The target was the sulfur transfer complex subunit TusB, from Pasteurellaceae.

Target sequence: MLYTFAHASYDLVSFEQYIQAASPDDALLFWQDGVWALIKYADKLKDCCGKIYVLQQDLAARNLCLDHLSPYLAISELALSEWVTLTERYFPQFAR

Starting minibinder sequence: GLSGAELAAIEALATRFARVFARFNVGNVDEQGRVDPDQERYWRDNAIALAREAGIPDPEEAARRFEERGLEHLAELLRARQ

Structure prediction before any mutation:
Amino acid sequence: MLYTFAHASYDLVSFEQYIQAASPDDALLFWQDGVWALIKYADKLKDCCGKIYVLQQDLAARNLCLDHLSPYLAISELALSEWVTLTERYFPQFAR
Amino acid sequence: GLSGAELAAIEALATRFARVFARFNVGNVDEQGRVDPDQERYWRDNAIALAREAGIPDPEEAARRFEERGLEHLAELLRARQ
């Protein structure tokens, strides 16, 4: 499954439920304004079993950098072509 | 000019992108079949970025080339107003 997060903020209880729903075979994609949610809820994402992805150009468009998170949270930053490949690997998608 | 290899790479990437666009927008249309304007702009920007990766920095030239290849939906995205 591919779970996509396009909103900057989520209800915390809902967000925790979304993380808990992800298995090791699932991917979470933070894109558009969702790159803010990735940063805001980074501590909660440490408990996530799914693979965590972010679209690099959406970080760049907002002048955001994840260097402060990389030591303790595995996040894969995707170029545009890698994002296309992600959507082919993880199917179907579900927007949160 | 683009070489034959560059054109083939553009077509392959554009085809894969068109499938992604369709997949993500199947349920995101209004009653008139139109995609939300903010989403359309976001996808247009991604289409421009893909065209630049394929060696066509001008969006209008990219739209024309995609149209010649039968990729009409992608060409429409590149021509959409913001």

Nothing was measured at the bench; all structures and effects on binding were a model's predictions.

## Step 1: V20H

Val20, in the binder's first helix, rested against the target's Trp83, Val84 and Thr87. V20H weakened predicted binding, so the starting design remained the incumbent, the best so far. The variant could not be placed reliably on the target. A larger, more polar ring probably suited this mostly nonpolar patch less well than valine.

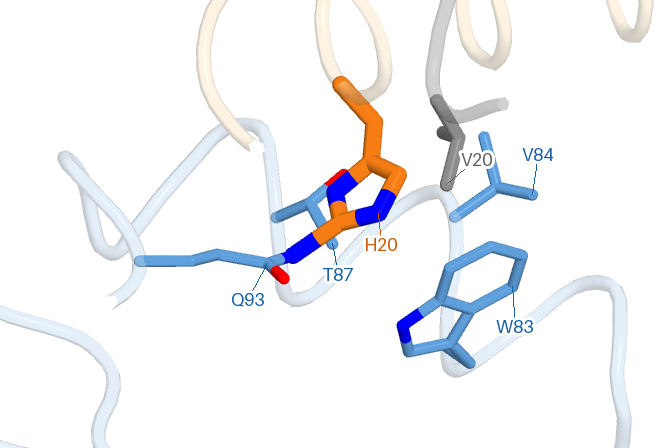
V20H, with the old side chain in gray, the new one in orange, and target residues Trp83, Val84, Thr87 and Gln93 in blue. These views use one predicted model apiece and draw its polar contacts as dashes; the description keeps to bonds found in a majority of the models.

## Step 2: F24I

One turn along, the binder's Phe24 touched the target's Thr4, Trp31, Thr87 and Gln93. Relative to the incumbent, modelled binding deteriorated with F24I, and the edit was dropped. No dependable pose emerged. Isoleucine is shorter and branches near the backbone, so it may have lacked the reach to span these residues.

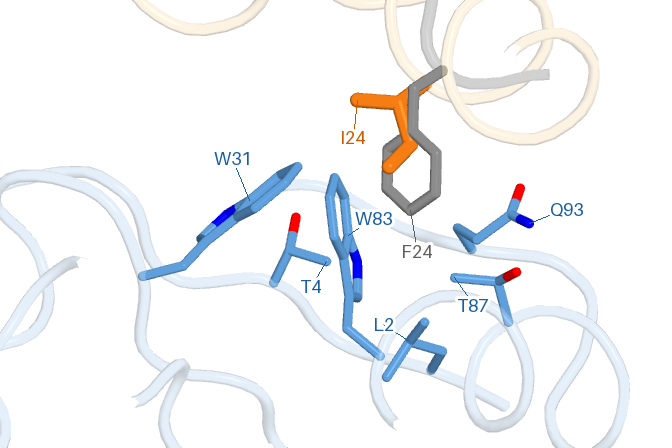
F24I among target residues Thr4, Trp31, Thr87 and Gln93.

## Step 3: Q39H

Gln39, in the binder's second helix, formed a hydrogen bond with the target's Gln32. Checked in silico, Q39H looked like a downgrade, and Gln39 stayed. The new contacts were uncertain. Histidine can also form hydrogen bonds, but its rigid ring may not have matched the geometry of glutamine's flexible side chain.

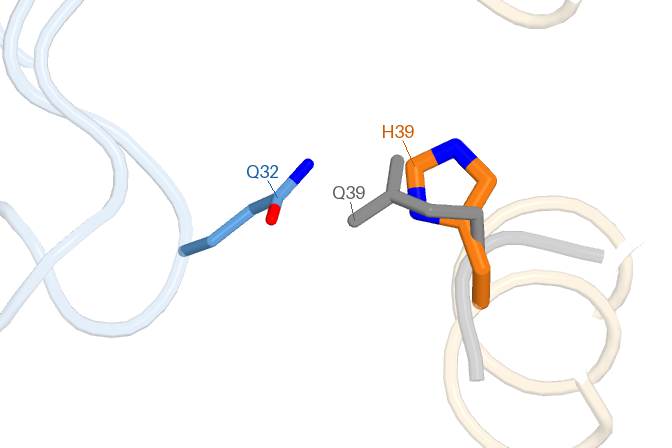
Q39H beside the target's Gln32.

## Step 4: R16A+F17I+L50F+E53N

The binder's Arg16 lay against the target's Val84, hydrogen-bonded to Thr85 and formed a salt bridge with Glu88. Binder residues Phe17 and Leu50 met the target's Trp83 and Leu80 respectively, while Glu53 grazed its Ser81. The R16A+F17I+L50F+E53N form was predicted to perform worse than the incumbent and was set aside. Its placement was unresolved. Alanine cannot make a salt bridge, a plausible cost, but no single edit could be blamed.

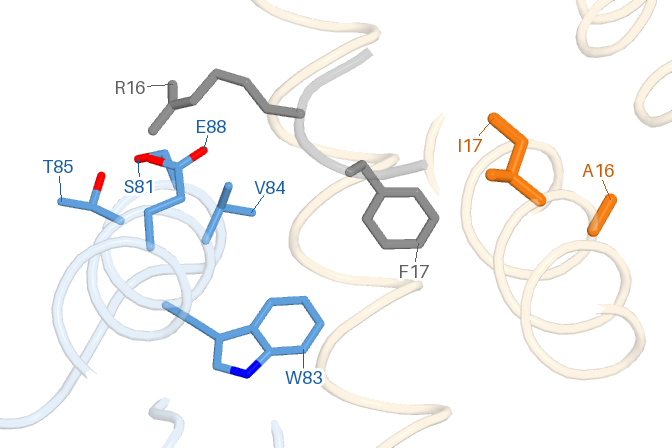
R16A+F17I laid onto the incumbent's pose, near target residues Trp83, Val84, Thr85 and Glu88.

## Step 5: Y42L

The binder's Tyr42 packed against the target's Trp31, Gln32 and Asp58, also hydrogen-bonding to Asp58. Y42L worsened computed binding and was discarded. The model found no convincing arrangement for it. Leucine offers neither a flat ring nor a hydroxyl, and either loss could have mattered at this partly aromatic, partly polar site.

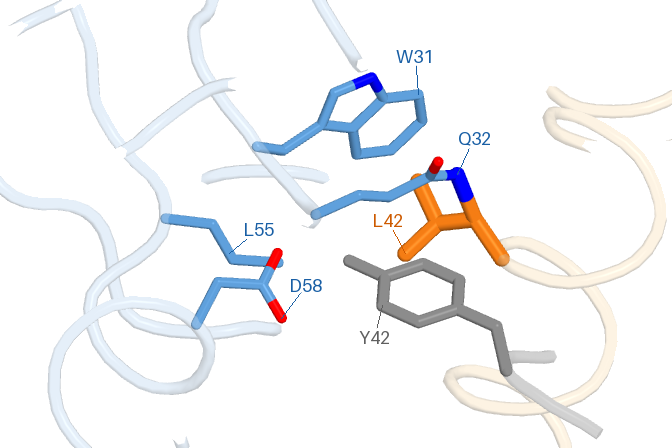
Y42L with target residues Trp31, Gln32, Leu55 and Asp58.

## Step 6: F24L+Y42L+L50I+E53W

Binder residues Phe24 and Tyr42 both touched the target's Trp31, while Leu50 met its Leu80 and Glu53 brushed its Ser81. Together, F24L+Y42L+L50I+E53W weakened predicted binding, and the incumbent stood. No trustworthy contacts could be assigned. Y42L had already lost alone, and removing a second ring from around the target's Trp31 may have contributed.

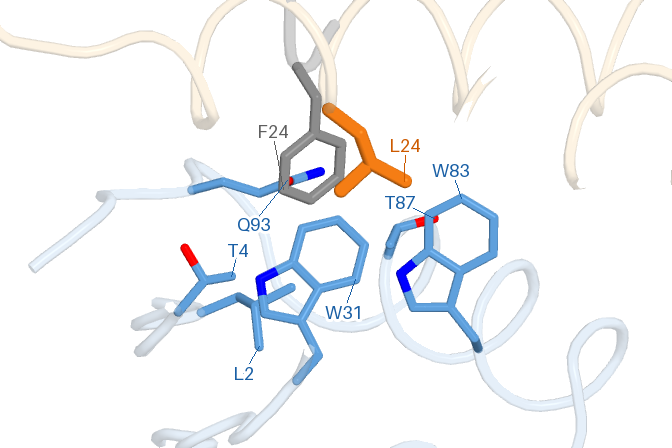
F24L near target residues Thr4, Trp31, Thr87 and Gln93.

## Step 7: L7E+A12E+F24E+A54E

Of these binder positions, only Phe24 had steady partners, the target's Thr4, Trp31, Thr87 and Gln93. In the model, L7E+A12E+F24E+A54E looked like a downgrade and was not kept. The complex was poorly defined. Adding so much negative charge at once might have unsettled the binder's helices, but the part played by F24E could not be separated out.

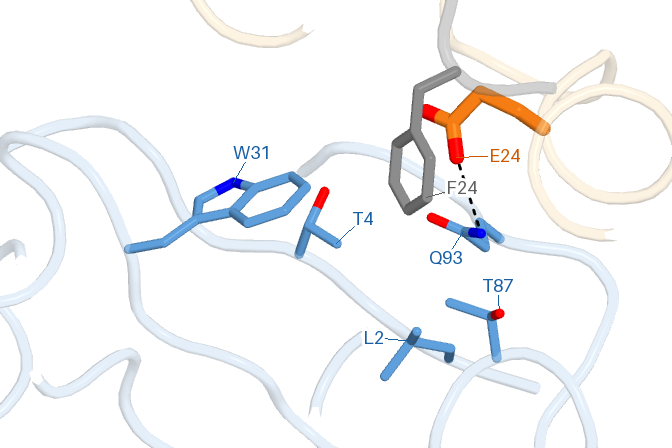
F24E near target residues Leu2, Thr4, Trp31, Thr87 and Gln93.

## Step 8: L50I

The binder's Leu50 leaned on the target's Leu80. The L50I form was predicted to bind less well than the incumbent, so leucine was retained. No firm pose was obtained. Because the two side chains have the same size and similar hydrophobicity, the likely cause was their different branching, which affects both packing and helix stability.

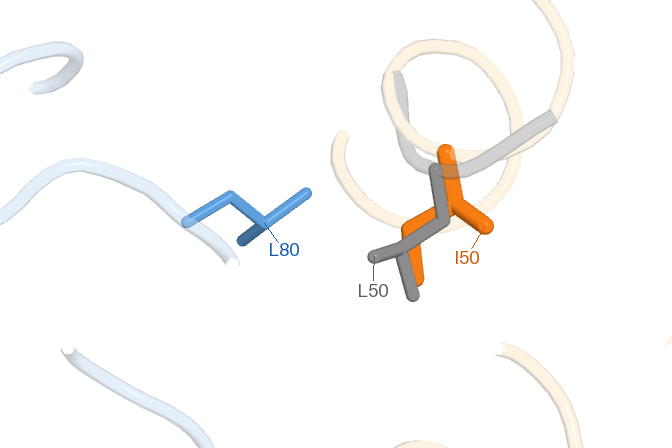
L50I beside the target's Leu80.

## Step 9: P37V

Pro37, in the binder's second helix, had no lasting contact with the target. P37V worsened expected binding and was dropped. The variant had no reliable placement, and contacts did not explain the loss. Proline may have helped shape the start of that helix.

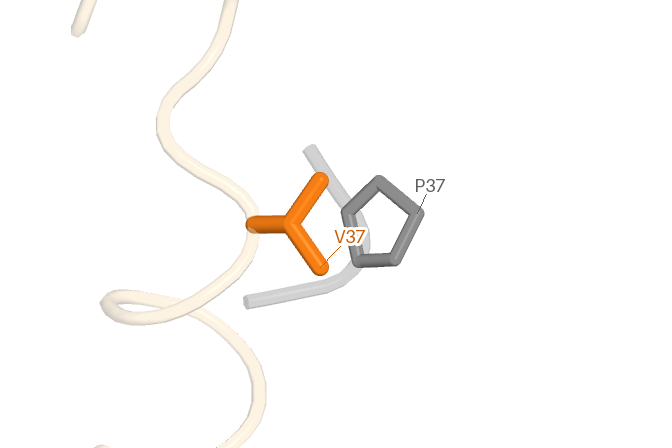
P37V laid onto the incumbent's pose, with no target residue close enough to draw.

## Step 10: F24R

This edit put a positive charge where the binder's Phe24 met the target's Thr4, Trp31, Thr87 and Gln93. F24R weakened predicted binding, leaving the incumbent in place. Where the arginine would sit was unclear. Its length or its charge may have been hard to accommodate.

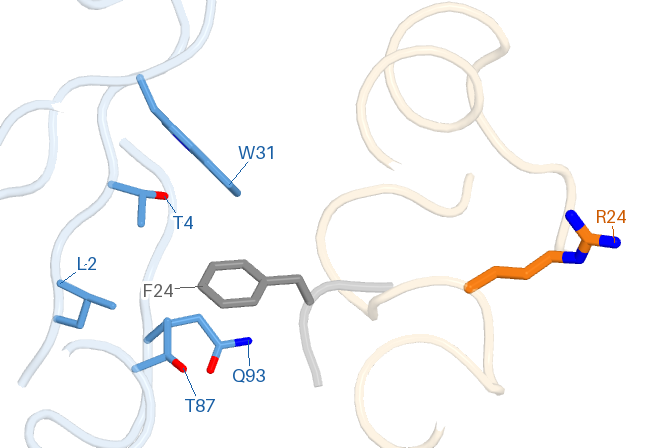
F24R laid onto the incumbent's pose, near target residues Thr4, Trp31, Thr87 and Gln93.

## Step 11: F17N

The ring of the binder's Phe17 lay against the target's Trp83. With F17N, computed binding deteriorated relative to the incumbent, and the edit was rejected. The model did not settle on a pose. Small, polar asparagine was probably a poor partner for tryptophan, and it also tends to destabilize helices.

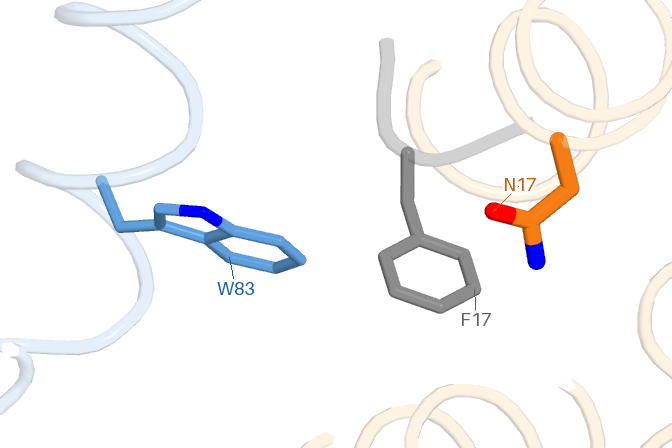
F17N laid onto the incumbent's pose, beside the target's Trp83.

## Step 12: Y42R

This edit replaced the binder's Tyr42, the partner of the target's Trp31, Gln32 and Asp58. Assessed computationally, Y42R looked like a downgrade, and tyrosine stayed. Arginine could in principle pair with the target's Asp58, but no credible pose supported that. As with Y42L, the result suggested that tyrosine's combination of ring and hydroxyl suited the site.

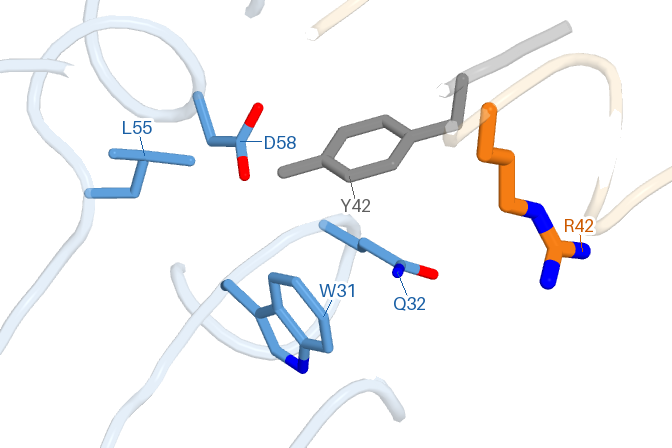
Y42R laid onto the incumbent's pose, with target residues Trp31, Gln32, Leu55 and Asp58.

## Step 13: H73L

His73, in the binder's third helix, made no steady contact with TusB. The H73L form was predicted to perform far better than the incumbent and took its place.

Leu73 had no lasting target contact either, but the interface shifted elsewhere. The binder's Glu53 gained hydrogen bonds to the backbone of the target's Leu80 and Ser81, while the binder's Phe17 lost its packing against the target's Trp83. The benefit was therefore probably indirect. Leucine is hydrophobic and favors helices, so it may have steadied the fold that presented the binding face.

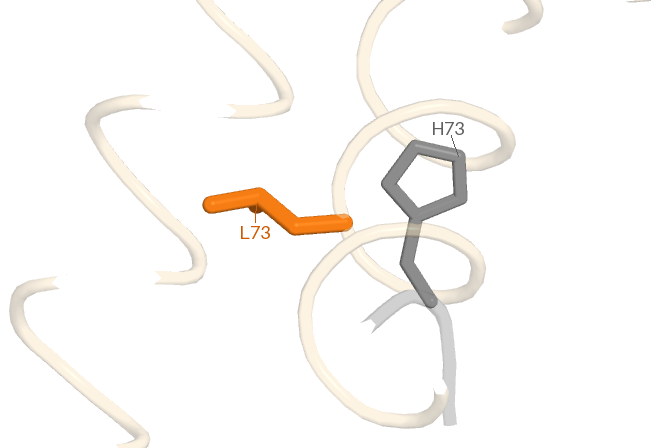
H73L, with the old binder laid onto the new pose and no target residue close enough to draw.

## Step 14: Y42E+N46L+L50E+E53D

In the new incumbent, Tyr42 still met the target's Trp31, Gln32 and Asp58. The binder's Asn46 hydrogen-bonded to the target's Gln57 and touched Leu80 and Trp83. Its Leu50 covered the target's Leu80, Ser81 and Val84, and its Glu53 bonded to the first two of these. Y42E+N46L+L50E+E53D greatly worsened predicted binding and was discarded.

No dependable complex emerged. Glutamate near the target's Asp58 could have caused repulsion, N46L removed a hydrogen-bonding amide, and L50E put a charge against largely nonpolar surface. Their separate costs were unknown.

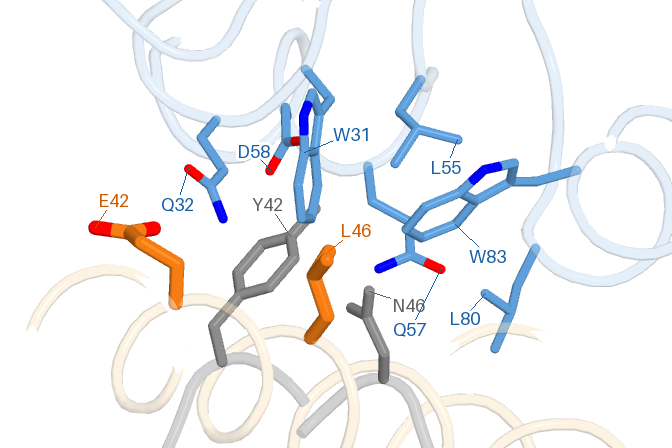
Y42E+N46L with target residues Trp31, Gln32, Gln57, Asp58, Leu80 and Trp83.

## Step 15: F24E+E31P+A54E+G70S

The binder's Phe24 still rested on the target's Thr4, Trp31, Thr87 and Gln93. Binder residues Glu31 in a loop, Ala54 in the second helix and Gly70 in the third had no steady target partners. F24E+E31P+A54E+G70S strengthened predicted binding, and all four edits joined H73L in the incumbent.

The binder's Glu24 hydrogen-bonded to the target's Thr4 and Gln93 while packing against Thr4 and Trp31. Its Glu54 only skimmed the target's Ser81, and its Pro31 and Ser70 made no regular contact. Elsewhere, the binder's Phe17 gained packing against the target's Trp83 and Val84, its Arg16 lost the bond to the target's Thr85, and its Asn46 no longer leaned on the target's Leu80.

Glutamate plausibly suited this mixed site because its carbon stem could pack while its carboxylate accepted hydrogen bonds. However, no edit was isolated, and F24E and A54E had both belonged to the losing variant of step 7. The accompanying edits, or the presence of Leu73, apparently mattered.

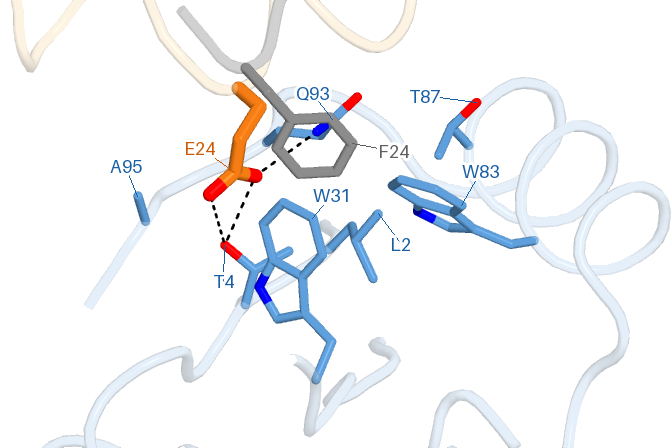
F24E among target residues Thr4, Trp31, Thr87, Gln93 and Ala95.

## Step 16: E24D+N46D+L50V+E53D

Binder residues Glu24, Asn46 and Glu53 supplied hydrogen bonds, respectively to the target's Thr4 and Gln93, to Gln57, and to Leu80 and Ser81. The binder's Leu50 packed against that last pair. Relative to the incumbent, modelled binding deteriorated sharply with E24D+N46D+L50V+E53D, and none of the edits was kept.

The variant's position was uncertain. Three edits shortened a side chain while preserving its chemistry, so lost reach was a reasonable explanation, although the added charge of N46D could also have been responsible.

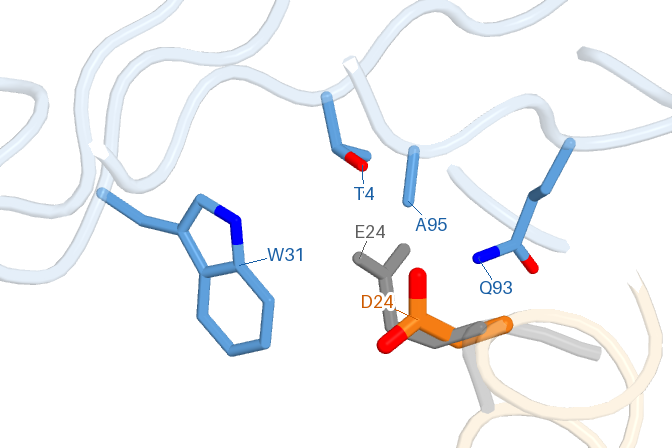
E24D laid onto the incumbent's pose, near target residues Thr4, Trp31, Gln93 and Ala95.

## Step 17: E53S

The binder's Glu53 hydrogen-bonded to the backbone of the target's Leu80 and Ser81, and to the Ser81 side chain. Checked in silico, E53S looked like a downgrade, and glutamate was retained. The serine made no steady target contact, and renewed packing of the binder's Asn46 against the target's Leu80 did not compensate. Serine was probably too short to reach these partners, and it lacked a carboxylate to engage them together.

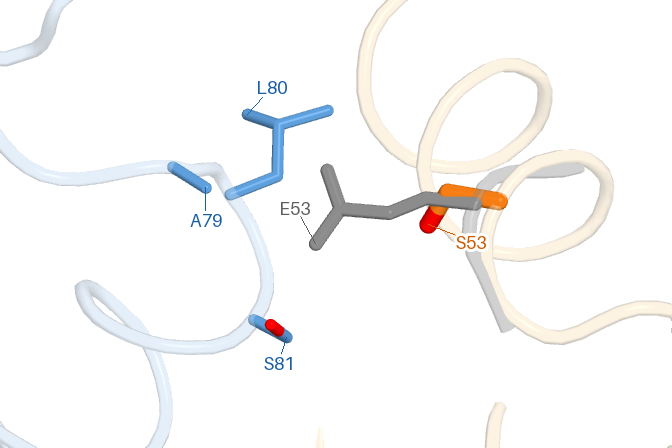
E53S near target residues Ala79, Leu80 and Ser81.

## The final design

The best design was the incumbent from step 15, carrying F24E+E31P+A54E+G70S+H73L. It was predicted to bind far better than the starting design, with a confidently modelled interface.

Final sequence: GLSGAELAAIEALATRFARVFARENVGNVDPQGRVDPDQERYWRDNAIALAREEGIPDPEEAARRFEERSLELLAELLRARQ

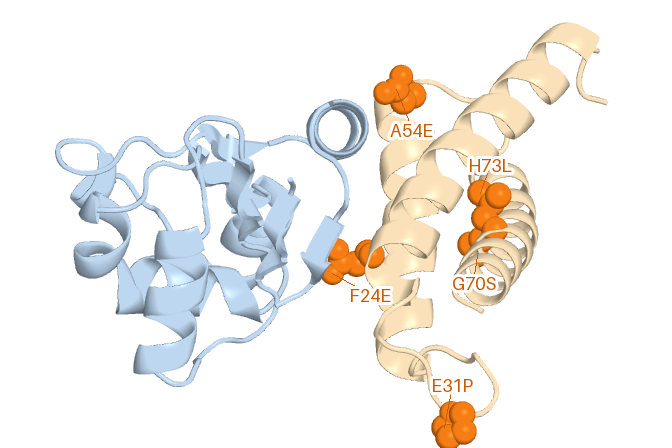
The whole final complex, with the target in pale blue, the binder in pale orange and the side chains that differ from the start as orange spheres.

## What TusB wanted from a binder

The predictions favored a nonpolar center presented by two helices. Binder residues Phe17 and Val20 covered the target's Trp83 and Val84, and the binder's Leu50 met the target's Leu80. Single edits supported an aromatic ring at binder position 17, a compact hydrophobic side chain at 20 and leucine at 50. At 42, tyrosine was preferred, packing against the target's Trp31 and bonding to its Asp58. The binder's Trp43 touched the target's Trp31 and Trp83 but was never varied.

Around that center, the favored design used polar side chains with enough reach. The binder's Glu53 engaged the target's Leu80 and Ser81, and its Gln39 the target's Gln32, both supported by single edits. Evidence was less direct for the binder's Arg16 with the target's Glu88, and its Asn46 with the target's Gln57. Binder position 24 accommodated phenylalanine or, in the final background, glutamate directed at the target's Thr4 and Gln93.

The predictions disfavored shortening the polar contacts, putting histidine at binder position 20 or asparagine at 17, replacing Tyr42, and using isoleucine or arginine at 24. Most losing variants had no reliable pose, so the reasons for those losses remained inferences. The predictions also favored attention to positions away from the interface, since the largest computed gain came from the binder's Leu73, which had no steady contact with TusB.